Q: The target is an ankyrin repeat domain-containing protein from Polaromonas sp., and the site spans helices and loops of several repeats. The binder is an antibody Fv, numbered sequentially along each chain.

Target: MDRAFNADSLPIVRALLASGANVNACDSNNDQLIHSVASFGDVELLTSVIAAGGNVNASNNYRVQPIQLAALWGKTAMLQALIAAGADIHTLALSGKQPIHNAAKSKSAEALKILIGAGSNVNAKDDDGRRPLDFALQSGTSEMVAVLRAAGAVTGAN

Starting design: VH: EVQLVESGGGLVQPGGSLRLSCAASGFTFTINPFHWVRQAPGKGLEWVARIPTGSDNTRYADSVKGRFTISADTSKNTAYLQMNSLRAEDTAVYYCAREQYYPRRDNDVIGYWGQGTLVTVSS VL: DIQMTQSPSSLSASVGDRVTITCRASQDIKYGYVNLLAWYQQKPGKAPKLLIYWANKLQSGVPSRFSGSGSGTDFTLTISSLQPEDFATYYCQQQLNRLYTFGQGTKVEIK

How are swaps judged?

A: Their effects are inferred from predicted interfaces, so structures and outcomes alike are computed, not measured. Each candidate is compared with the reference, the best design so far.

Q: Heavy-chain Arg50 forms a salt bridge with target Asp128. Is the R50D candidate predicted to bind less well than the starting design?

A: Yes, far weaker binding is predicted. No reliable pose emerges, probably because an attractive charge pair becomes two repelling acids.

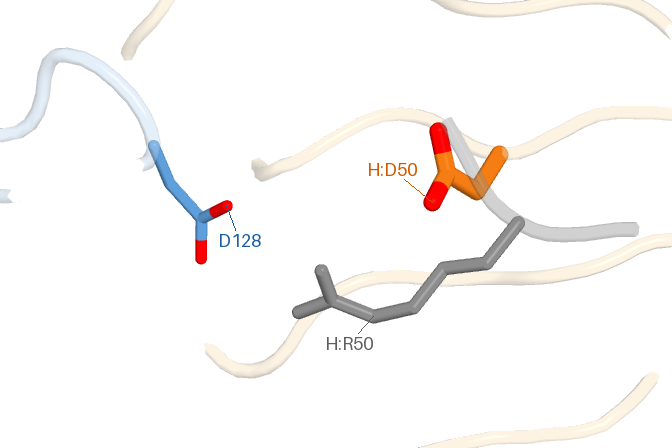
Heavy-chain R50D beside target Asp128, with the old side chain gray, the new one orange and the target blue. Each close-up shows one of several predicted models, with close polar atoms joined by dashes; the text follows the consensus of the predictions, so the two can differ.

Q: Heavy-chain Pro103 rests against target Lys107 and Ser139. Does P103H do anything to predicted binding?

A: Not really. Histidine hydrogen-bonds to the target's Lys105 backbone and meets Ser106 and Lys107 but leaves Ser139, apparently an even trade. Proline stays.

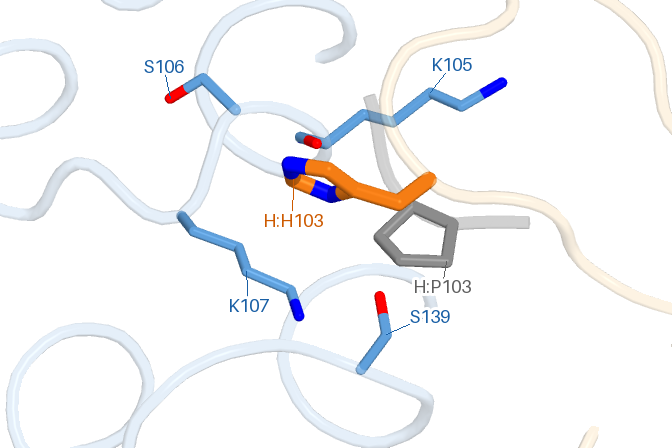
Heavy-chain P103H with target Lys105, Ser106, Lys107 and Ser139.

Q: Heavy-chain Asn57 grazes target Asp127. Is N57D a stronger predicted binder than the reference?

A: No, equivalent, so it is dropped. Aspartate finds no lasting partner, and the pose shifts, with gains and losses elsewhere that may cancel.

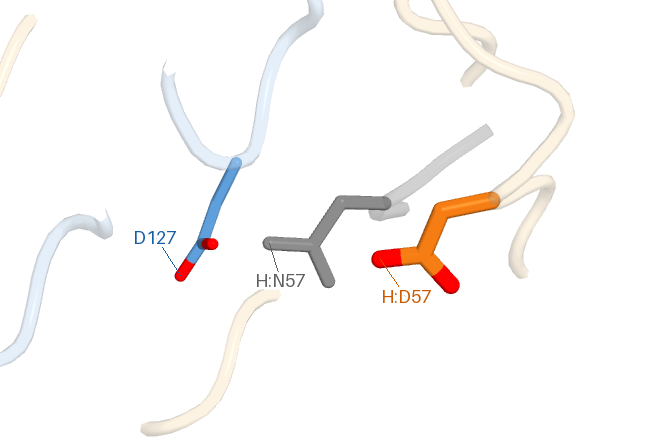
Heavy-chain N57D near target Asp127.

Q: Heavy-chain Asp106 pairs with target Lys97, and its backbone bonds to target Lys105. Does D106S make the predicted association less stable?

A: No, modelled stability is about the same, and aspartate stays. Serine's backbone bonds to target Ser95 in a different pose, which may offset the lost salt bridge.

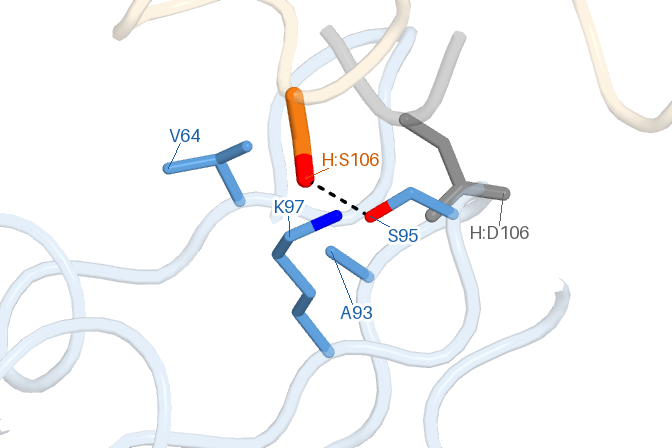
Heavy-chain D106S near target Ser95 and Lys97, with the old binder laid onto the new pose.

Q: Heavy-chain Pro33 skims target Asp128, while heavy-chain Pro103 meets target Lys107 and Ser139. Is weaker binding expected from P33Y with P103Y?

A: Yes, much weaker binding is predicted, with no dependable pose. Bulky rings replacing rigid prolines may distort the loops, but neither swap can be blamed alone.

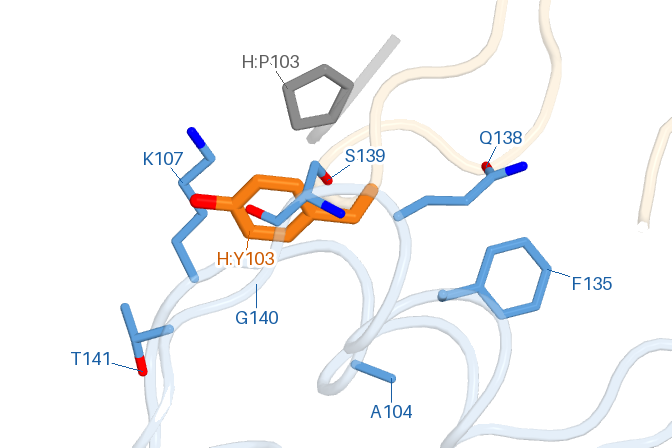
Heavy-chain P103Y near target Lys107 and Ser139, with the variant laid onto the earlier pose.

Q: Light-chain Tyr33 lies against the target's Phe5, His35, Ser36, Ser39, Phe40 and Leu69, hydrogen-bonding to His35 and Ser36. Does Y33F affect modelled binding at all?

A: Yes, it strengthens predicted binding and joins the reference. Phenylalanine contacts target Phe5, Asp31, His35 and Phe40. This partly aromatic patch may prefer a plain ring, since burying a hydroxyl can cost more than its hydrogen bonds repay.

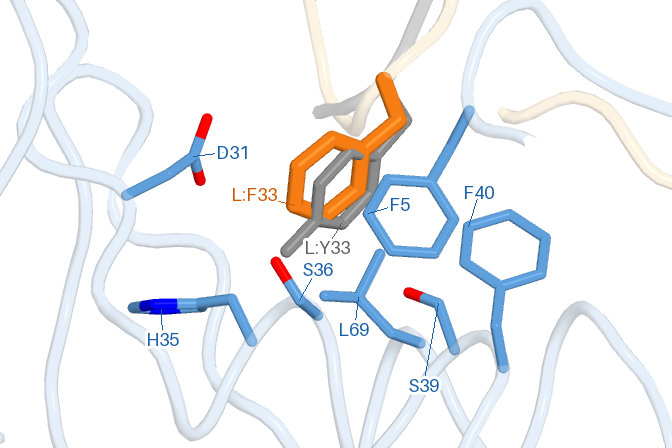
Light-chain Y33F among target Phe5, His35, Ser36 and Phe40.

Q: Heavy-chain Arg105 bonds through its backbone to target Lys105. Is R105G modelled as a stronger binder?

A: Yes, it is predicted to be stronger and is carried forward. Glycine keeps that bond, and removing a positive charge near the lysine plausibly helps.

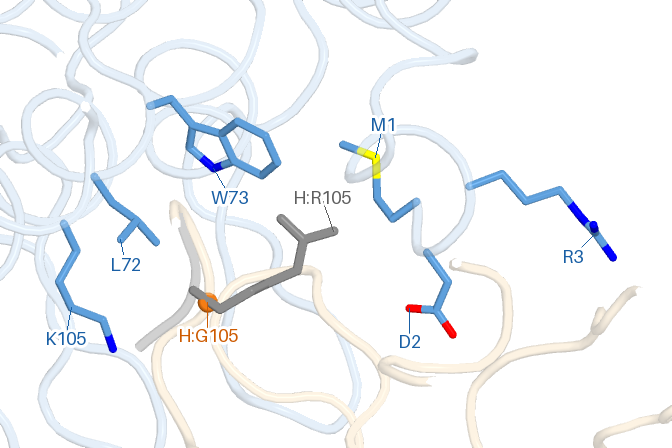
Heavy-chain R105G with target Arg3, Trp73 and Lys105.

Q: Heavy-chain Phe29 touches target Leu137 and Gln138. Heavy-chain Arg104 leans on the target's Trp73 and bonds to its backbone at Lys105 and Ser106. Does F29Y with R104G destabilize the predicted association?

A: No, the modelled association becomes more stable, and both are kept. Tyrosine adds a hydrogen bond to the target's Leu137 backbone, while glycine retains only the bond to target Lys105. The added bond, the reduced positive charge or both could be responsible.

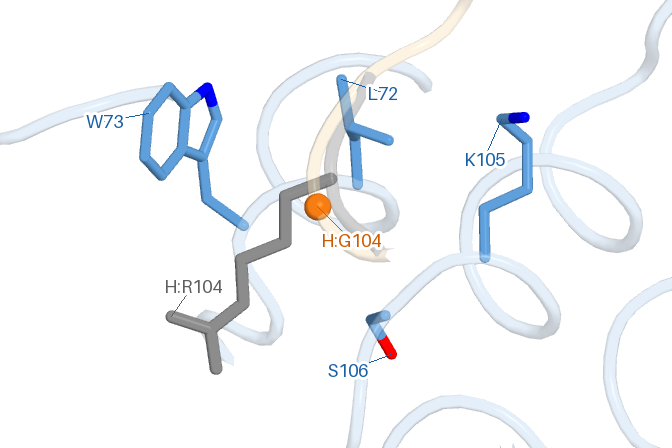
Heavy-chain R104G with target Trp73, Lys105 and Ser106.

Q: Heavy-chain Ser55 hydrogen-bonds to the target's Asp127 backbone and sits against its Asp128. Is the S55Y candidate expected to bind less well?

A: Yes, weaker binding is expected. Tyrosine makes no consistent contact, perhaps because its hydroxyl extends too far to replace serine's.

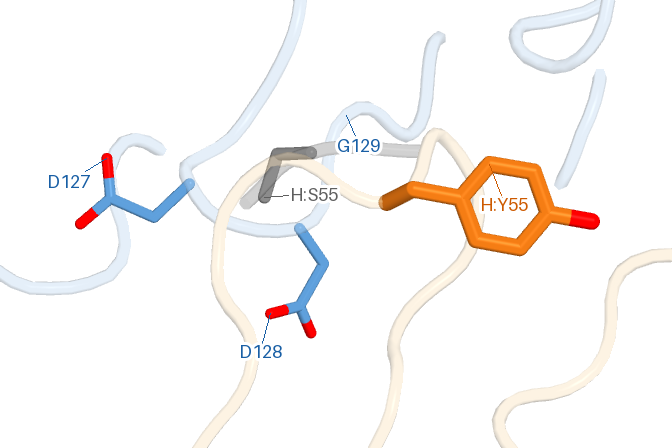
Heavy-chain S55Y beside target Asp127, Asp128 and Gly129.

Q: At that same serine, next to those two target aspartates, does S55K do anything to computed binding?

A: Yes, it weakens predicted binding. Lysine also finds no steady partner, suggesting that a short hydrogen-bond donor matters more here than opposite charge.

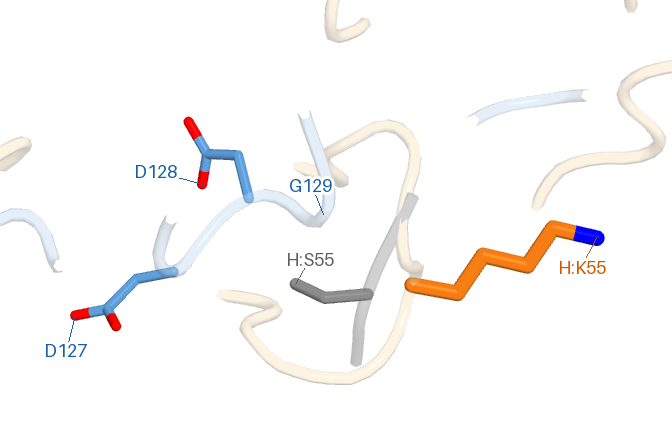
Heavy-chain S55K beside target Asp127, Asp128 and Gly129.

Q: Heavy-chain Gly54 and Gly105 bond through their backbones to target Asp128 and Lys105, respectively. Is G54P with G105E expected to be a stronger binder?

A: No, it is predicted to be far weaker. Glutamate keeps its backbone bond, but proline loses its own and meets target Gly129 and Gly156. Proline's lack of an amide hydrogen is a plausible cause, though the swaps are not separated.

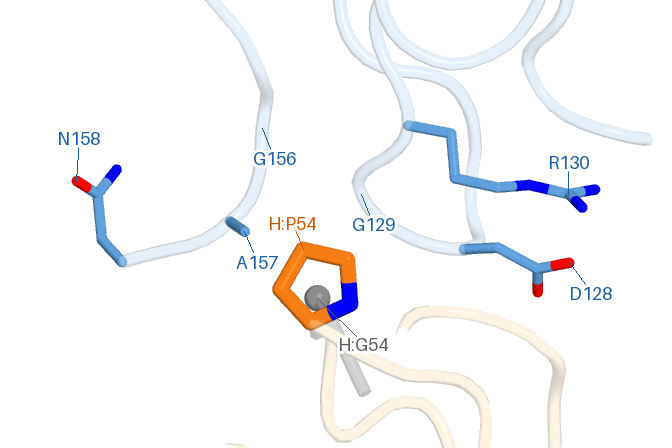
Heavy-chain G54P with target Asp128, Gly129 and Gly156.

Q: Heavy-chain Arg50 and Gly54 both hold target Asp128. Does R50K with G54A make the modelled association less stable?

A: Yes, computed stability falls. Lysine preserves the salt bridge, while alanine loses the backbone bond and touches target Gly129. The turn may need glycine, although lysine could share the blame.

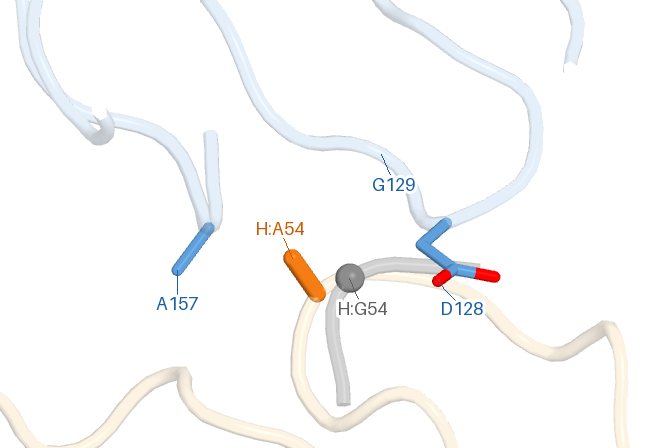
Heavy-chain G54A with target Asp128 and Gly129.

Q: Light-chain Arg98 forms a salt bridge with target Asp127. Is the R98K candidate predicted to bind less well?

A: No, comparable binding is predicted, so the reference stands. Lysine pairs with target Asp128 instead, seemingly an equivalent bridge.

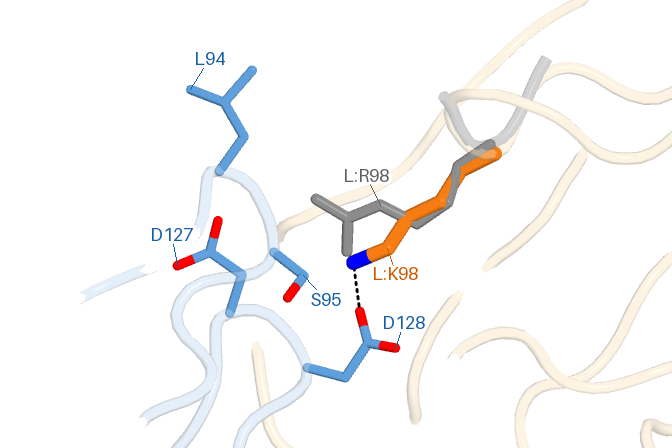
Light-chain R98K near target Asp127 and Asp128.

Q: Heavy-chain Ile31 rests on target Arg130. Does I31S change modelled binding at all?

A: Not really, it is predicted to be neutral and is not kept. Serine only brushes target Arg130 and Gln138, so isoleucine's packing may contribute little.

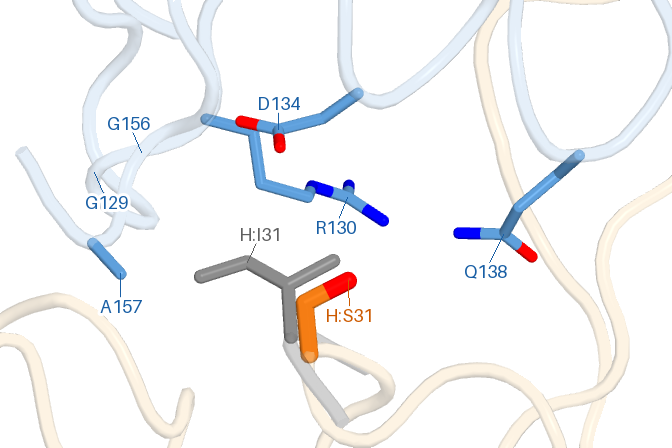
Heavy-chain I31S with target Arg130, Asp134 and Gln138.

Q: Heavy-chain Asn32 hydrogen-bonds to target Gln138, and heavy-chain Gly104 to the target's Lys105 backbone. Is N32D with G104R a stronger predicted binder?

A: No, it is modelled as weaker. Aspartate keeps its bond, while arginine reaches target Trp73 but loses the backbone bond. That fits a preference for glycine, though the new acid may matter too.

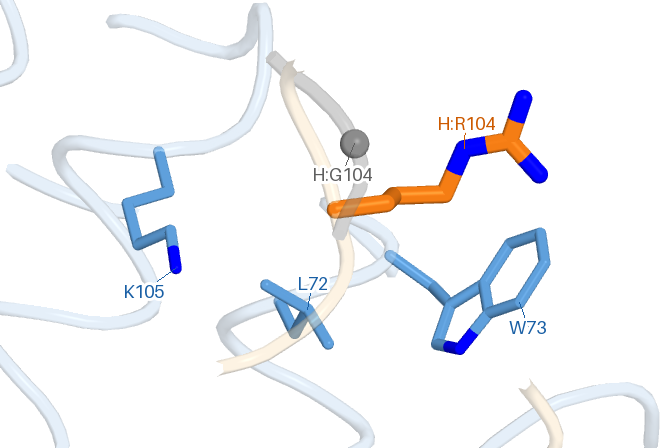
Heavy-chain G104R with target Leu72, Trp73 and Lys105.

Q: Light-chain Asn97 scarcely reaches target Tyr62, and light-chain Arg98 pairs with target Asp127. Does N97M with R98Y make the computed association less stable?

A: No, predicted stability rises, and both enter the reference. Methionine lies against target Tyr62 and Leu94, tyrosine meets target Ser95, and heavy-chain Asn57 now engages target Asp127 and Asp128. Together these contacts seem to outweigh the lost salt bridge.

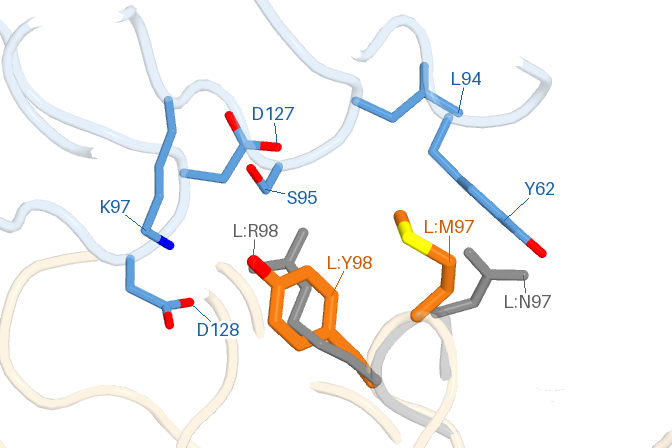
Light-chain N97M and R98Y with target Tyr62, Leu94, Ser95 and Asp127.

Q: Heavy-chain Tyr101 contacts target Lys105, Phe135, Gln138 and Ser139. Is the Y101V candidate expected to bind less well?

A: No, comparable binding is expected, and tyrosine stays. Valine touches only target Gln138, while heavy-chain Asp106 gains a backbone bond to target Lys105. The contacts do not fully explain this tolerance.

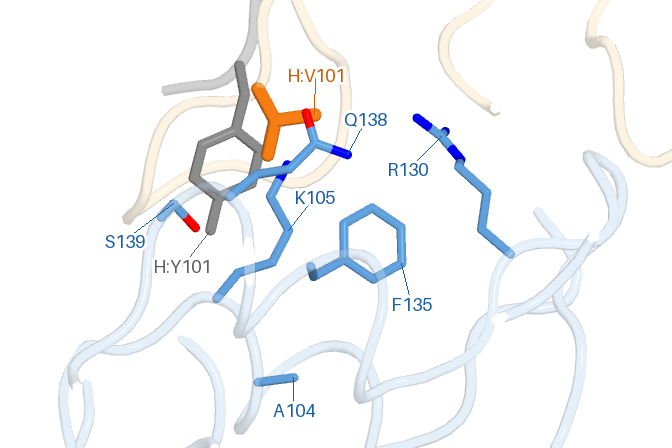
Heavy-chain Y101V with target Lys105, Phe135, Gln138 and Ser139.

Q: Which design is best overall?

A: The one carrying heavy-chain F29Y, R104G and R105G with light-chain Y33F, N97M and R98Y. It is predicted to bind far better than the start, with a confidently modelled interface.

Final design: VH: EVQLVESGGGLVQPGGSLRLSCAASGFTYTINPFHWVRQAPGKGLEWVARIPTGSDNTRYADSVKGRFTISADTSKNTAYLQMNSLRAEDTAVYYCAREQYYPGGDNDVIGYWGQGTLVTVSS VL: DIQMTQSPSSLSASVGDRVTITCRASQDIKYGFVNLLAWYQQKPGKAPKLLIYWANKLQSGVPSRFSGSGSGTDFTLTISSLQPEDFATYYCQQQLMYLYTFGQGTKVEIK

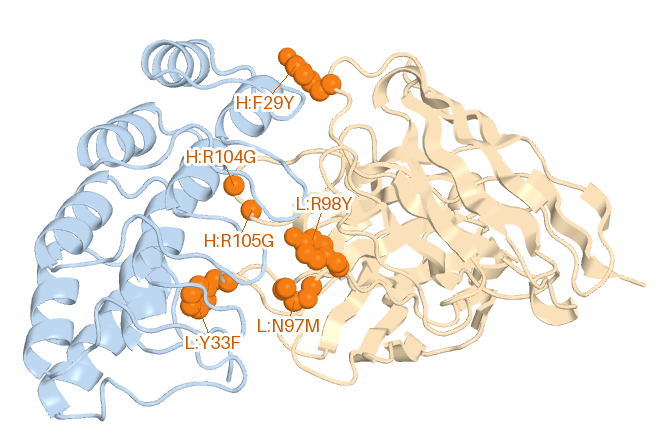
The final complex, with the target pale blue, the binder pale orange and side chains that differ from the start as orange spheres.

Q: What does this target want from a binder?

A: At the target's acidic Asp127 and Asp128 loop, the predictions favor a positive charge at heavy-chain position 50, with small heavy-chain Gly54 and Ser55 alongside. Near target Lys105, they favor backbone bonds from heavy-chain Gly104 and Gly105. Heavy-chain Asp108 and light-chain Lys30 supply further salt bridges, though neither is varied.

The predictions also favor a nonpolar ring at light-chain position 33, against target His35 and Phe40. Light-chain Met97 and Tyr98 pack around target Tyr62, Leu94 and Ser95, and heavy-chain Tyr29 bonds to target Leu137, but their support, like that for heavy-chain Gly54 and Gly104, comes only from paired swaps.

On the heavy chain, the predictions disfavor an acid at position 50, long or bulky side chains at 55, and tyrosines replacing Pro33 and Pro103 together.